Biochemist: The target is a DUF6296 family protein from an unclassified Streptomyces, possibly just one domain: MPRRYELVFPGGLEGGQDTVEVTVTGRTGPGGHPIYEDATGIVQAEISDRSEVRVLATGAGQDPAHGVTARPLAS

The starting nanobody, numbered sequentially along its chain, is: EVQLAESGGGLVEPGGSLRLSCAASGRTSDIQFMGWGRQAPGKQRELVATIDPDGKAKYVDSVKGRFTISRDNAKNTVYLQMNSLKPEDTAVYYCNAFWLNSRGYLSLSWGQGTQVTVSS

Co-folded model of the target and the binder:
């Protein structure tokens, strides 16, 4: 599993998708996949080995993320 | 849709202070989190500070103890008080909001950015 991902949120502006970099935490999510967090810890996501994303943030991340994708960050 | 407008950037000497402001407009009742990110030259934009609706703040380690985020829910405005500024804090600072769209999905909006330059 990659150490880092770029989470891509759907953007409201032309040509713009907004992204957040997340890094593996070593914890496992409720679906059995690794948890990733941004540098502040407020954006949390479970990411499968098929790069399927579940955002775990309060209030918004109860379902699989709709339109949010994960792109691995390679060195 | 949520629109964000930043202000308060500028040039300051090391050790100085700046206060950034960000006013949200549009579907402000759908905002879940507001915060700040920054993009230094040649680097990717990073989240710096976030604040939830109850006023609970989180920070990246490099700014803890120096930056304070606060929120005025009546004005839909967040502030970033930046103290003890260092040259490595030089960046364009962007306000952000995570908000629920009309389909109930989490969306991310960024403002236009305000330049902060810390230089002697």
């Amino acid at each position: 599993m990659p150490r880092r991902y770029e989470l891509v949120f759907p953007g409201g502006l032309e040509g713009g998708q907004d992204t957040v970099e997340v890094t593996v935490t070593g914890r496992t999510g409720p679906g059995g996949h690794p948890i990733y967090e941004d540098a502040t810890g407020i954006v949390q996501a479970e990411i499968s080995d098929r790069s399927e994303v579940r955002v775990l943030a309060t209030g918004a991340g109860q379902d699989p993320a709709h339109g949010v994708t994960a792109r691995p960050l390679a060195s | 849709e949520v629109q964000l407008a930043e202000s308060g950037g500028g040039l300051v000497e090391p050790g100085g202070s700046l206060r950034l402001s960000c006013a949200a407009s549009g579907r402000t009742s759908d905002i879940q989190f507001m915060g700040w990110g920054r993009q230094a030259p040649g680097k990717q934009r990073e989240l710096v500070a976030t604040i939830d609706p109850d006023g609970k703040a989180k920070y990246v380690d490099s700014v803890k103890g120096r930056f304070t985020i606060s929120r005025d829910n009546a004005k839909n405005t967040v502030y970033l008080q930046m103290n003890s500024l260092k040259p490595e804090d030089t960046a364009v600072y962007y306000c952000n909001a995570f908000w629920l769209n009309s389909r109930g999905y989490l969306s991310l909006s960024w403002g236009q950015g305000t330049q902060v330059t810390v230089s002697s």

What is the site like?

Structural biologist: It is mostly loops, with hydrophobic target residues such as Phe9, Ile42 and Val43 among polar ones such as Asp18, Thr40 and His66; strands contribute Val20 and Val55. Every structure and outcome here is a computational prediction, untested by experiment. The starting nanobody, our initial template, cannot be placed reliably on the target.

Biochemist: What do the nanobody mutations K58V in CDR2 and L106F in CDR3 do?

Structural biologist: They are disfavored by the calculation. One removes a charge and the other adds a ring, but without a dependable pose, contacts cannot explain why.

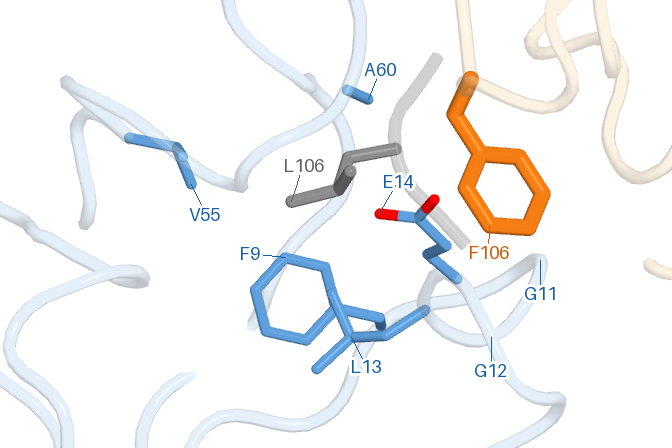
L106F near target Phe9 and Val55, with the old side chain gray, the new one orange and target residues blue. Dashes in these pictures mark polar contacts in a single prediction; some don't hold up in repeat predictions, and the text doesn't count them.

Biochemist: And T50F in CDR2 with Y105E in CDR3?

Structural biologist: The prediction is about level. Adding one ring and trading another for an acid leaves the pose uncertain, and the template stays.

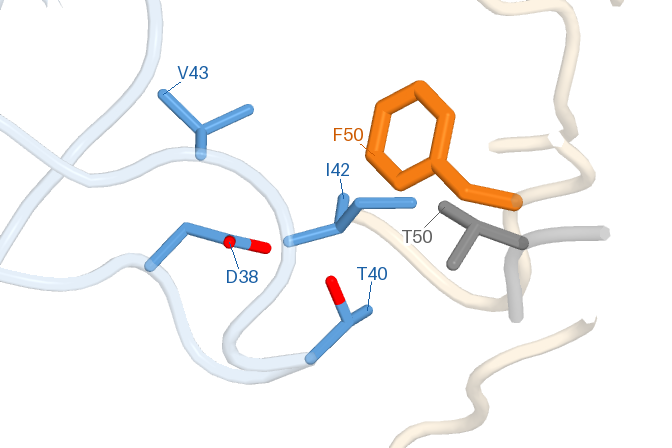
T50F with target Thr40, Ile42 and Val43.

Biochemist: What about Y59H in CDR2 and S109K in CDR3?

Structural biologist: They are predicted to be harmless, but no help. The smaller ring and added positive charge bring no trustworthy interface.

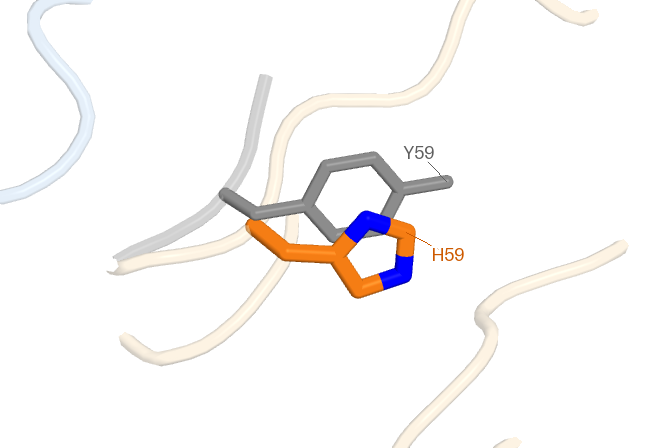
Y59H, with no target residue close enough to draw.

Biochemist: Y59V with F98L, in CDR3?

Structural biologist: That variant comes out behind in the prediction. Two aromatics become aliphatic, and the placement remains too doubtful to interpret.

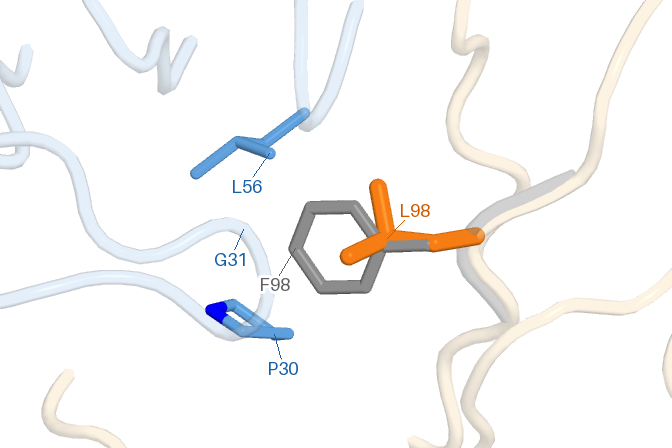
F98L with target Pro30, Gly31 and Leu56, the old binder overlaid on the new pose.

Biochemist: Y105F and L106Y?

Structural biologist: Binding is less likely, by the model. CDR3 now has adjacent rings, but still no settled position on the target.

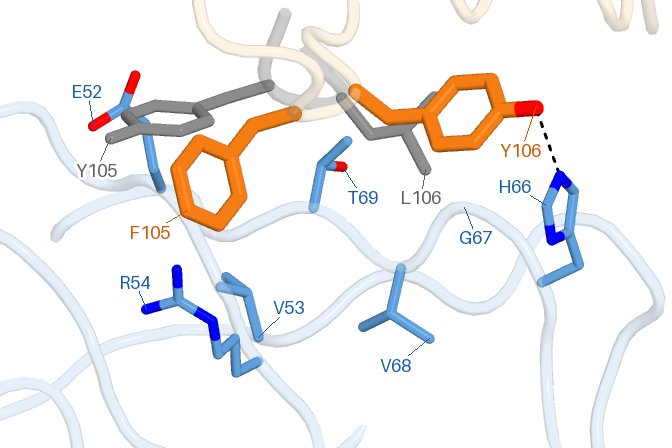
L106Y and Y105F near target Arg54, His66 and Val68, the old binder overlaid on the new pose.

Biochemist: F33Y in CDR1, with S109G?

Structural biologist: The pair is predicted to be harmful. It adds a hydroxyl and frees up the CDR3 backbone, with no reliable contacts to show which matters.

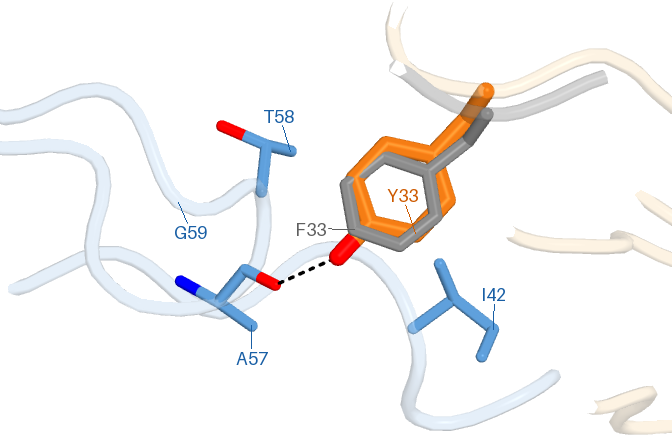
F33Y with target Ile42, Ala57 and Thr58.

Biochemist: Y59D, Y105G and L106F together?

Structural biologist: The calculation disfavors them, and the pose stays unresolved. The starting sequence remains the template.

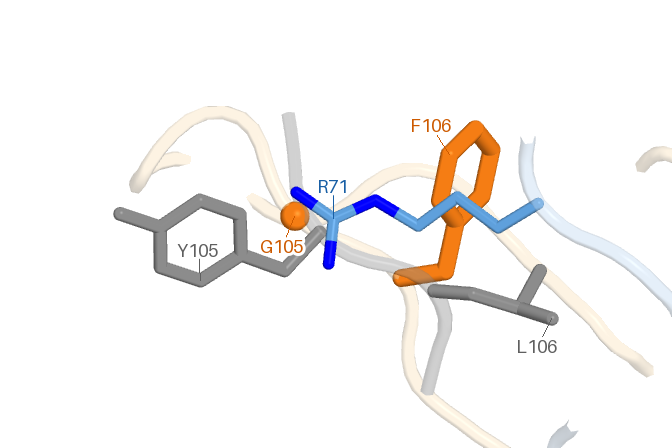
L106F and Y105G with target Arg71, the old binder overlaid on the new pose.

Biochemist: How about T50L with Y105E?

Structural biologist: This comes out ahead in the prediction and becomes the template. A credible pose appears, with the binder's Leu50 against target Ile42, and its Glu105 along target Pro10, His66 and Gly67. Y105E brought no gain alongside T50F, so leucine probably fits that hydrophobic spot better than a rigid ring. The glutamate's own contribution is unknown.

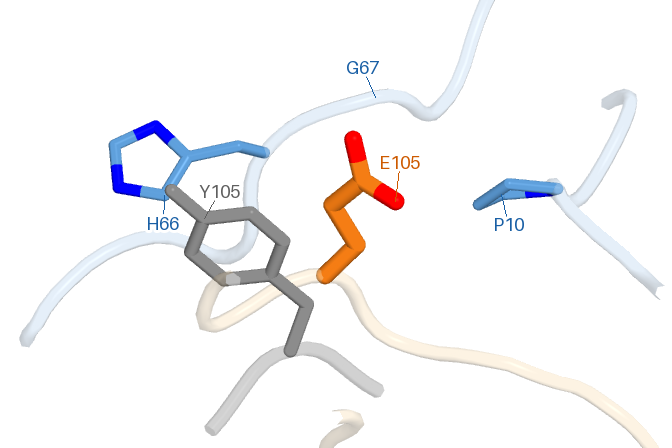
Y105E with target Pro10, His66 and Gly67.

Biochemist: Q32F in CDR1, with Y59A and L106I?

Structural biologist: The variant is predicted to bind much more tightly, and all three carry forward. Phe32 rests on target Thr58, whereas the glutamine had no lasting contact. Ile106 keeps the leucine's contacts with target Phe9 and Val55 and adds Val68. Ala59 gives up only a grazing touch on target Ala39 and Thr40. Elsewhere, the binder's Leu50 gains target Thr40, and its Lys56 gains Ile42. Broader packing is a plausible cause, though no single mutation can be credited.

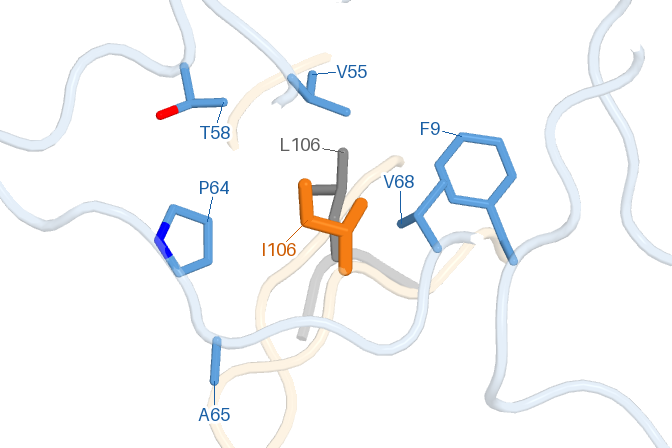
L106I with target Phe9, Val55 and Val68.

Biochemist: R103K and I106F, both in CDR3?

Structural biologist: They are predicted to weaken binding. Neither arginine nor lysine at 103 holds a contact here. Phe106 meets the same three target residues as isoleucine and even adds a backbone hydrogen bond with target His66, so the contacts do not account for the loss.

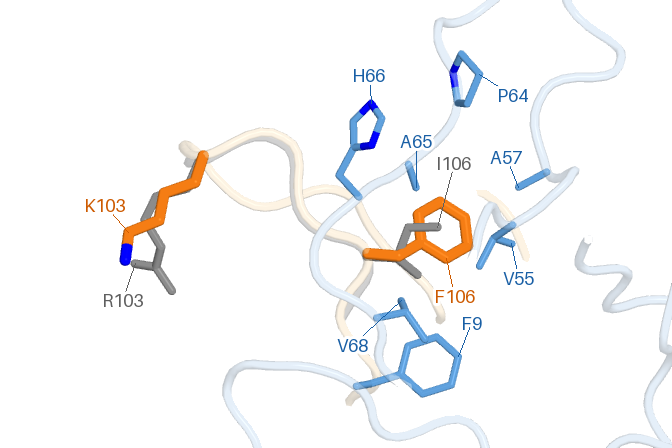
I106F and R103K near target Phe9, Val55, His66 and Val68.

Biochemist: F32R with D52Y, in CDR2?

Structural biologist: That falls far behind in the prediction. Arg32 abandons target Thr58 and only brushes Gln62. Tyr52 leans on target Ile42 and hydrogen-bonds to its backbone, where aspartate hardly reached, and Glu105 picks up target Gly67. But the binder's Lys56 loses Ile42, and its Ile106 loses Val68. The new contacts apparently cannot repay the lost packing.

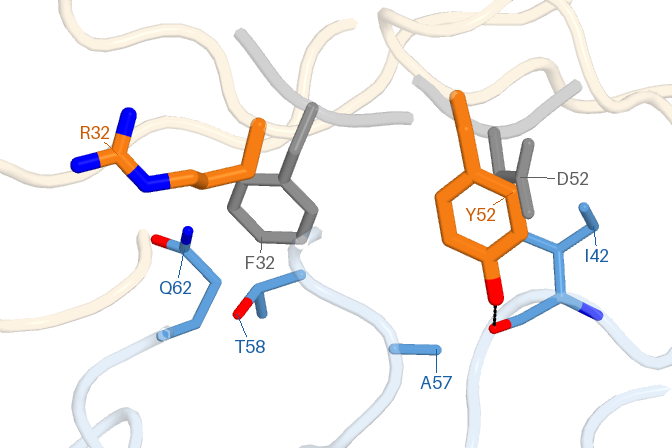
D52Y and F32R with target Ile42, Thr58 and Gln62.

Biochemist: F33L with P53T, in CDR2?

Structural biologist: Binding is far less likely, by the model. The binder's Phe33 spans target Ile42, Val43 and Ala57; leucine reaches only Ile42. Thr53 drops the proline's faint contact with target Ala57 and Thr58, and the binder's Lys56 and Ile106 again lose Ile42 and Val68. Leucine may cover too little surface, and removing proline may loosen the loop.

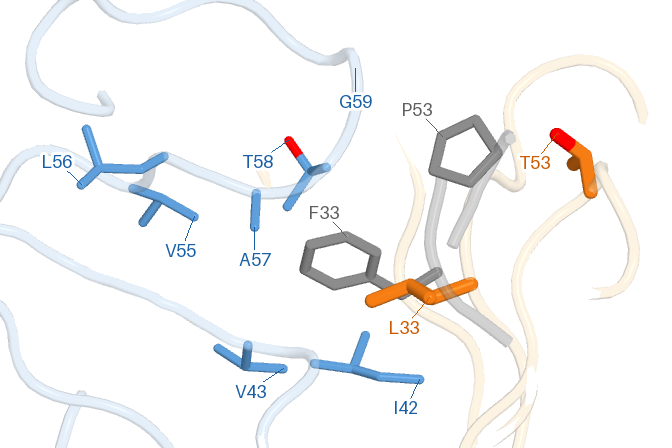
F33L and P53T near target Ile42, Val43, Ala57 and Thr58.

Biochemist: F32Y, with G104P and L108N in CDR3?

Structural biologist: They are strongly disfavored by the calculation. Tyr32 contacts target Ala57 and Gln62 and hydrogen-bonds to the Thr58 backbone. However, Pro104 loses the glycine's light touch on target Pro64 and Ala65, and polar Asn108 loses the leucine's packing on target Phe9 and Asp18. The pose moves: the binder's Phe33 and Arg45 find new partners, while its Leu47 leaves target Val20 and Asp38, and its Phe98 leaves Val43. A disturbed CDR3 could be responsible.

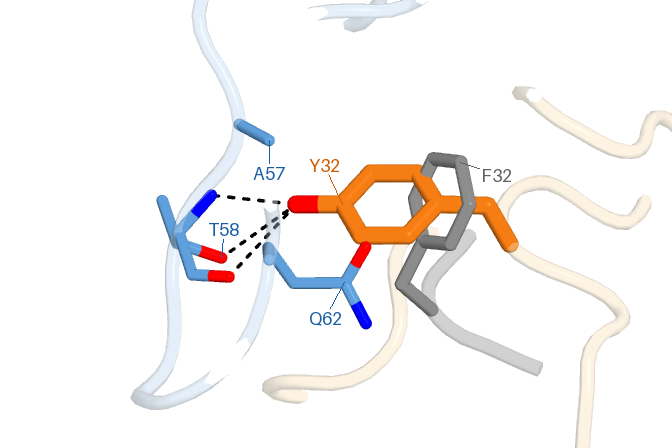
F32Y with target Ala57, Thr58 and Gln62.

Biochemist: F33K, L50K and S107N?

Structural biologist: The set is predicted to be very harmful, and no reliable pose survives. The binder's Phe33 and Leu50 both cover target Ile42, so putting two charges on that hydrophobic surface is the likely problem. The binder's Ser107 only skims target Pro10 in the template.

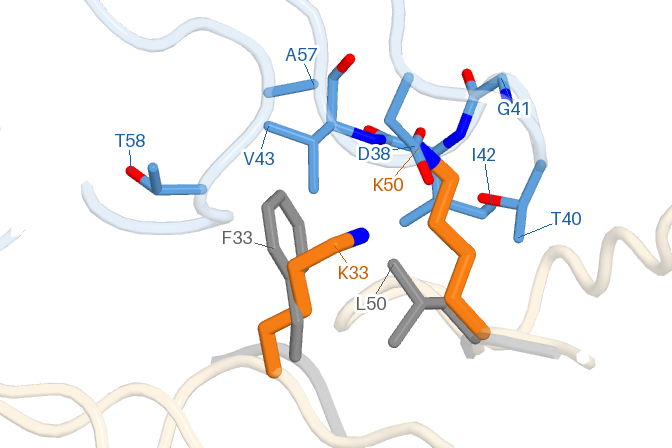
F33K and L50K near target Thr40, Ile42 and Val43, the variant overlaid on the earlier pose.

Biochemist: L100I and S107I, in CDR3?

Structural biologist: They are favored by the calculation and join the template. Ile100 reaches target Ala65, where leucine had no steady partner, and Ile107 turns the serine's glancing contact with target Pro10 into real packing. The binder's Gly104 and Ile106 also gain backbone-to-backbone hydrogen bonds with target His66. Beta-branched residues prefer an extended backbone, which may help that pairing.

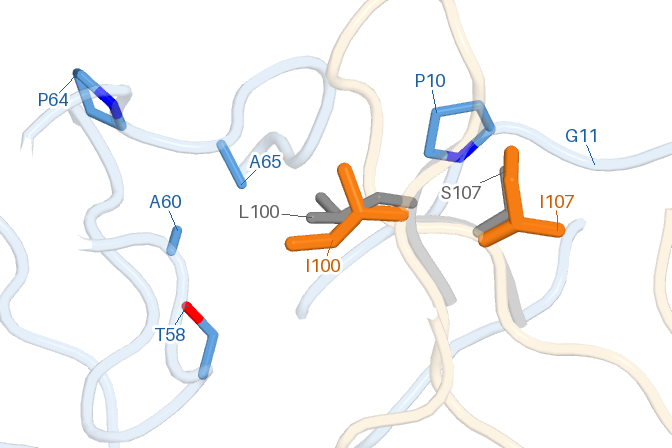
L100I and S107I with target Pro10 and Ala65.

Biochemist: L50M with I106P?

Structural biologist: The variant is predicted to bind more weakly. Met50 keeps the leucine's contacts with target Thr40 and Ile42. Pro106 retains target Phe9, Ala65 and Val68 but loses Val55, and both backbone bonds to His66 disappear. Proline has no amide hydrogen to donate, which makes it the likelier cause.

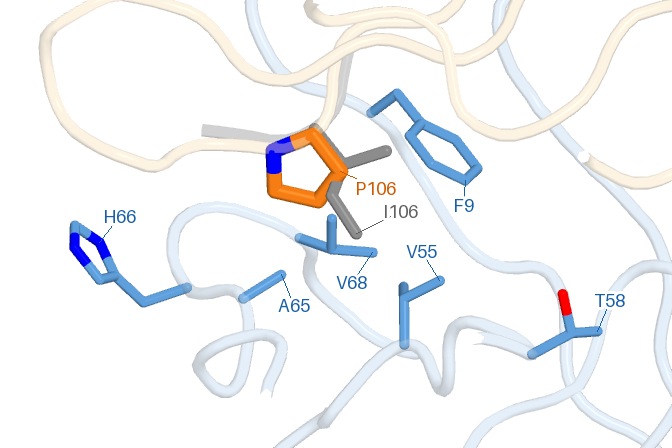
I106P with target Phe9, Val55, His66 and Val68.

Biochemist: Which design is best overall?

Structural biologist: The one carrying Q32F, T50L, Y59A, L100I, Y105E, L106I and S107I. It comes out far ahead of the start in the prediction, with a confidently modelled interface: EVQLAESGGGLVEPGGSLRLSCAASGRTSDIFFMGWGRQAPGKQRELVALIDPDGKAKAVDSVKGRFTISRDNAKNTVYLQMNSLKPEDTAVYYCNAFWINSRGEIILSWGQGTQVTVSS

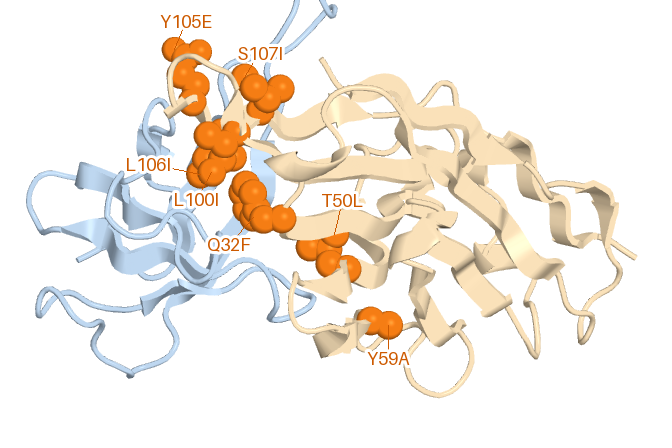
The final complex, target pale blue and binder pale orange, with changed side chains as orange spheres.

Biochemist: So what does this target want from a binder?

Structural biologist: The predictions favor hydrophobic cover of two patches. Around target Ile42 and Val43, that means the binder's Phe33, Leu50 and Phe98, flanked by Lys56 and Lys58, with Phe32 on target Thr58. Around target Phe9, Pro10 and Ala65, it means isoleucines at binder positions 100, 106 and 107, plus Leu108 and Glu105, with a CDR3 backbone free to pair with target His66. The framework helps too: Leu47 meets target Val20, Val60 meets Ala39 and Thr40, and Trp110 hydrogen-bonds to Asp18.

Since the mutations come in groups, the warnings are inferences. The predictions argue against positive charges at binder positions 32, 33 and 50, a smaller side chain at 33, proline at 104 or 106, an aromatic ring at 106 and a polar residue at 108.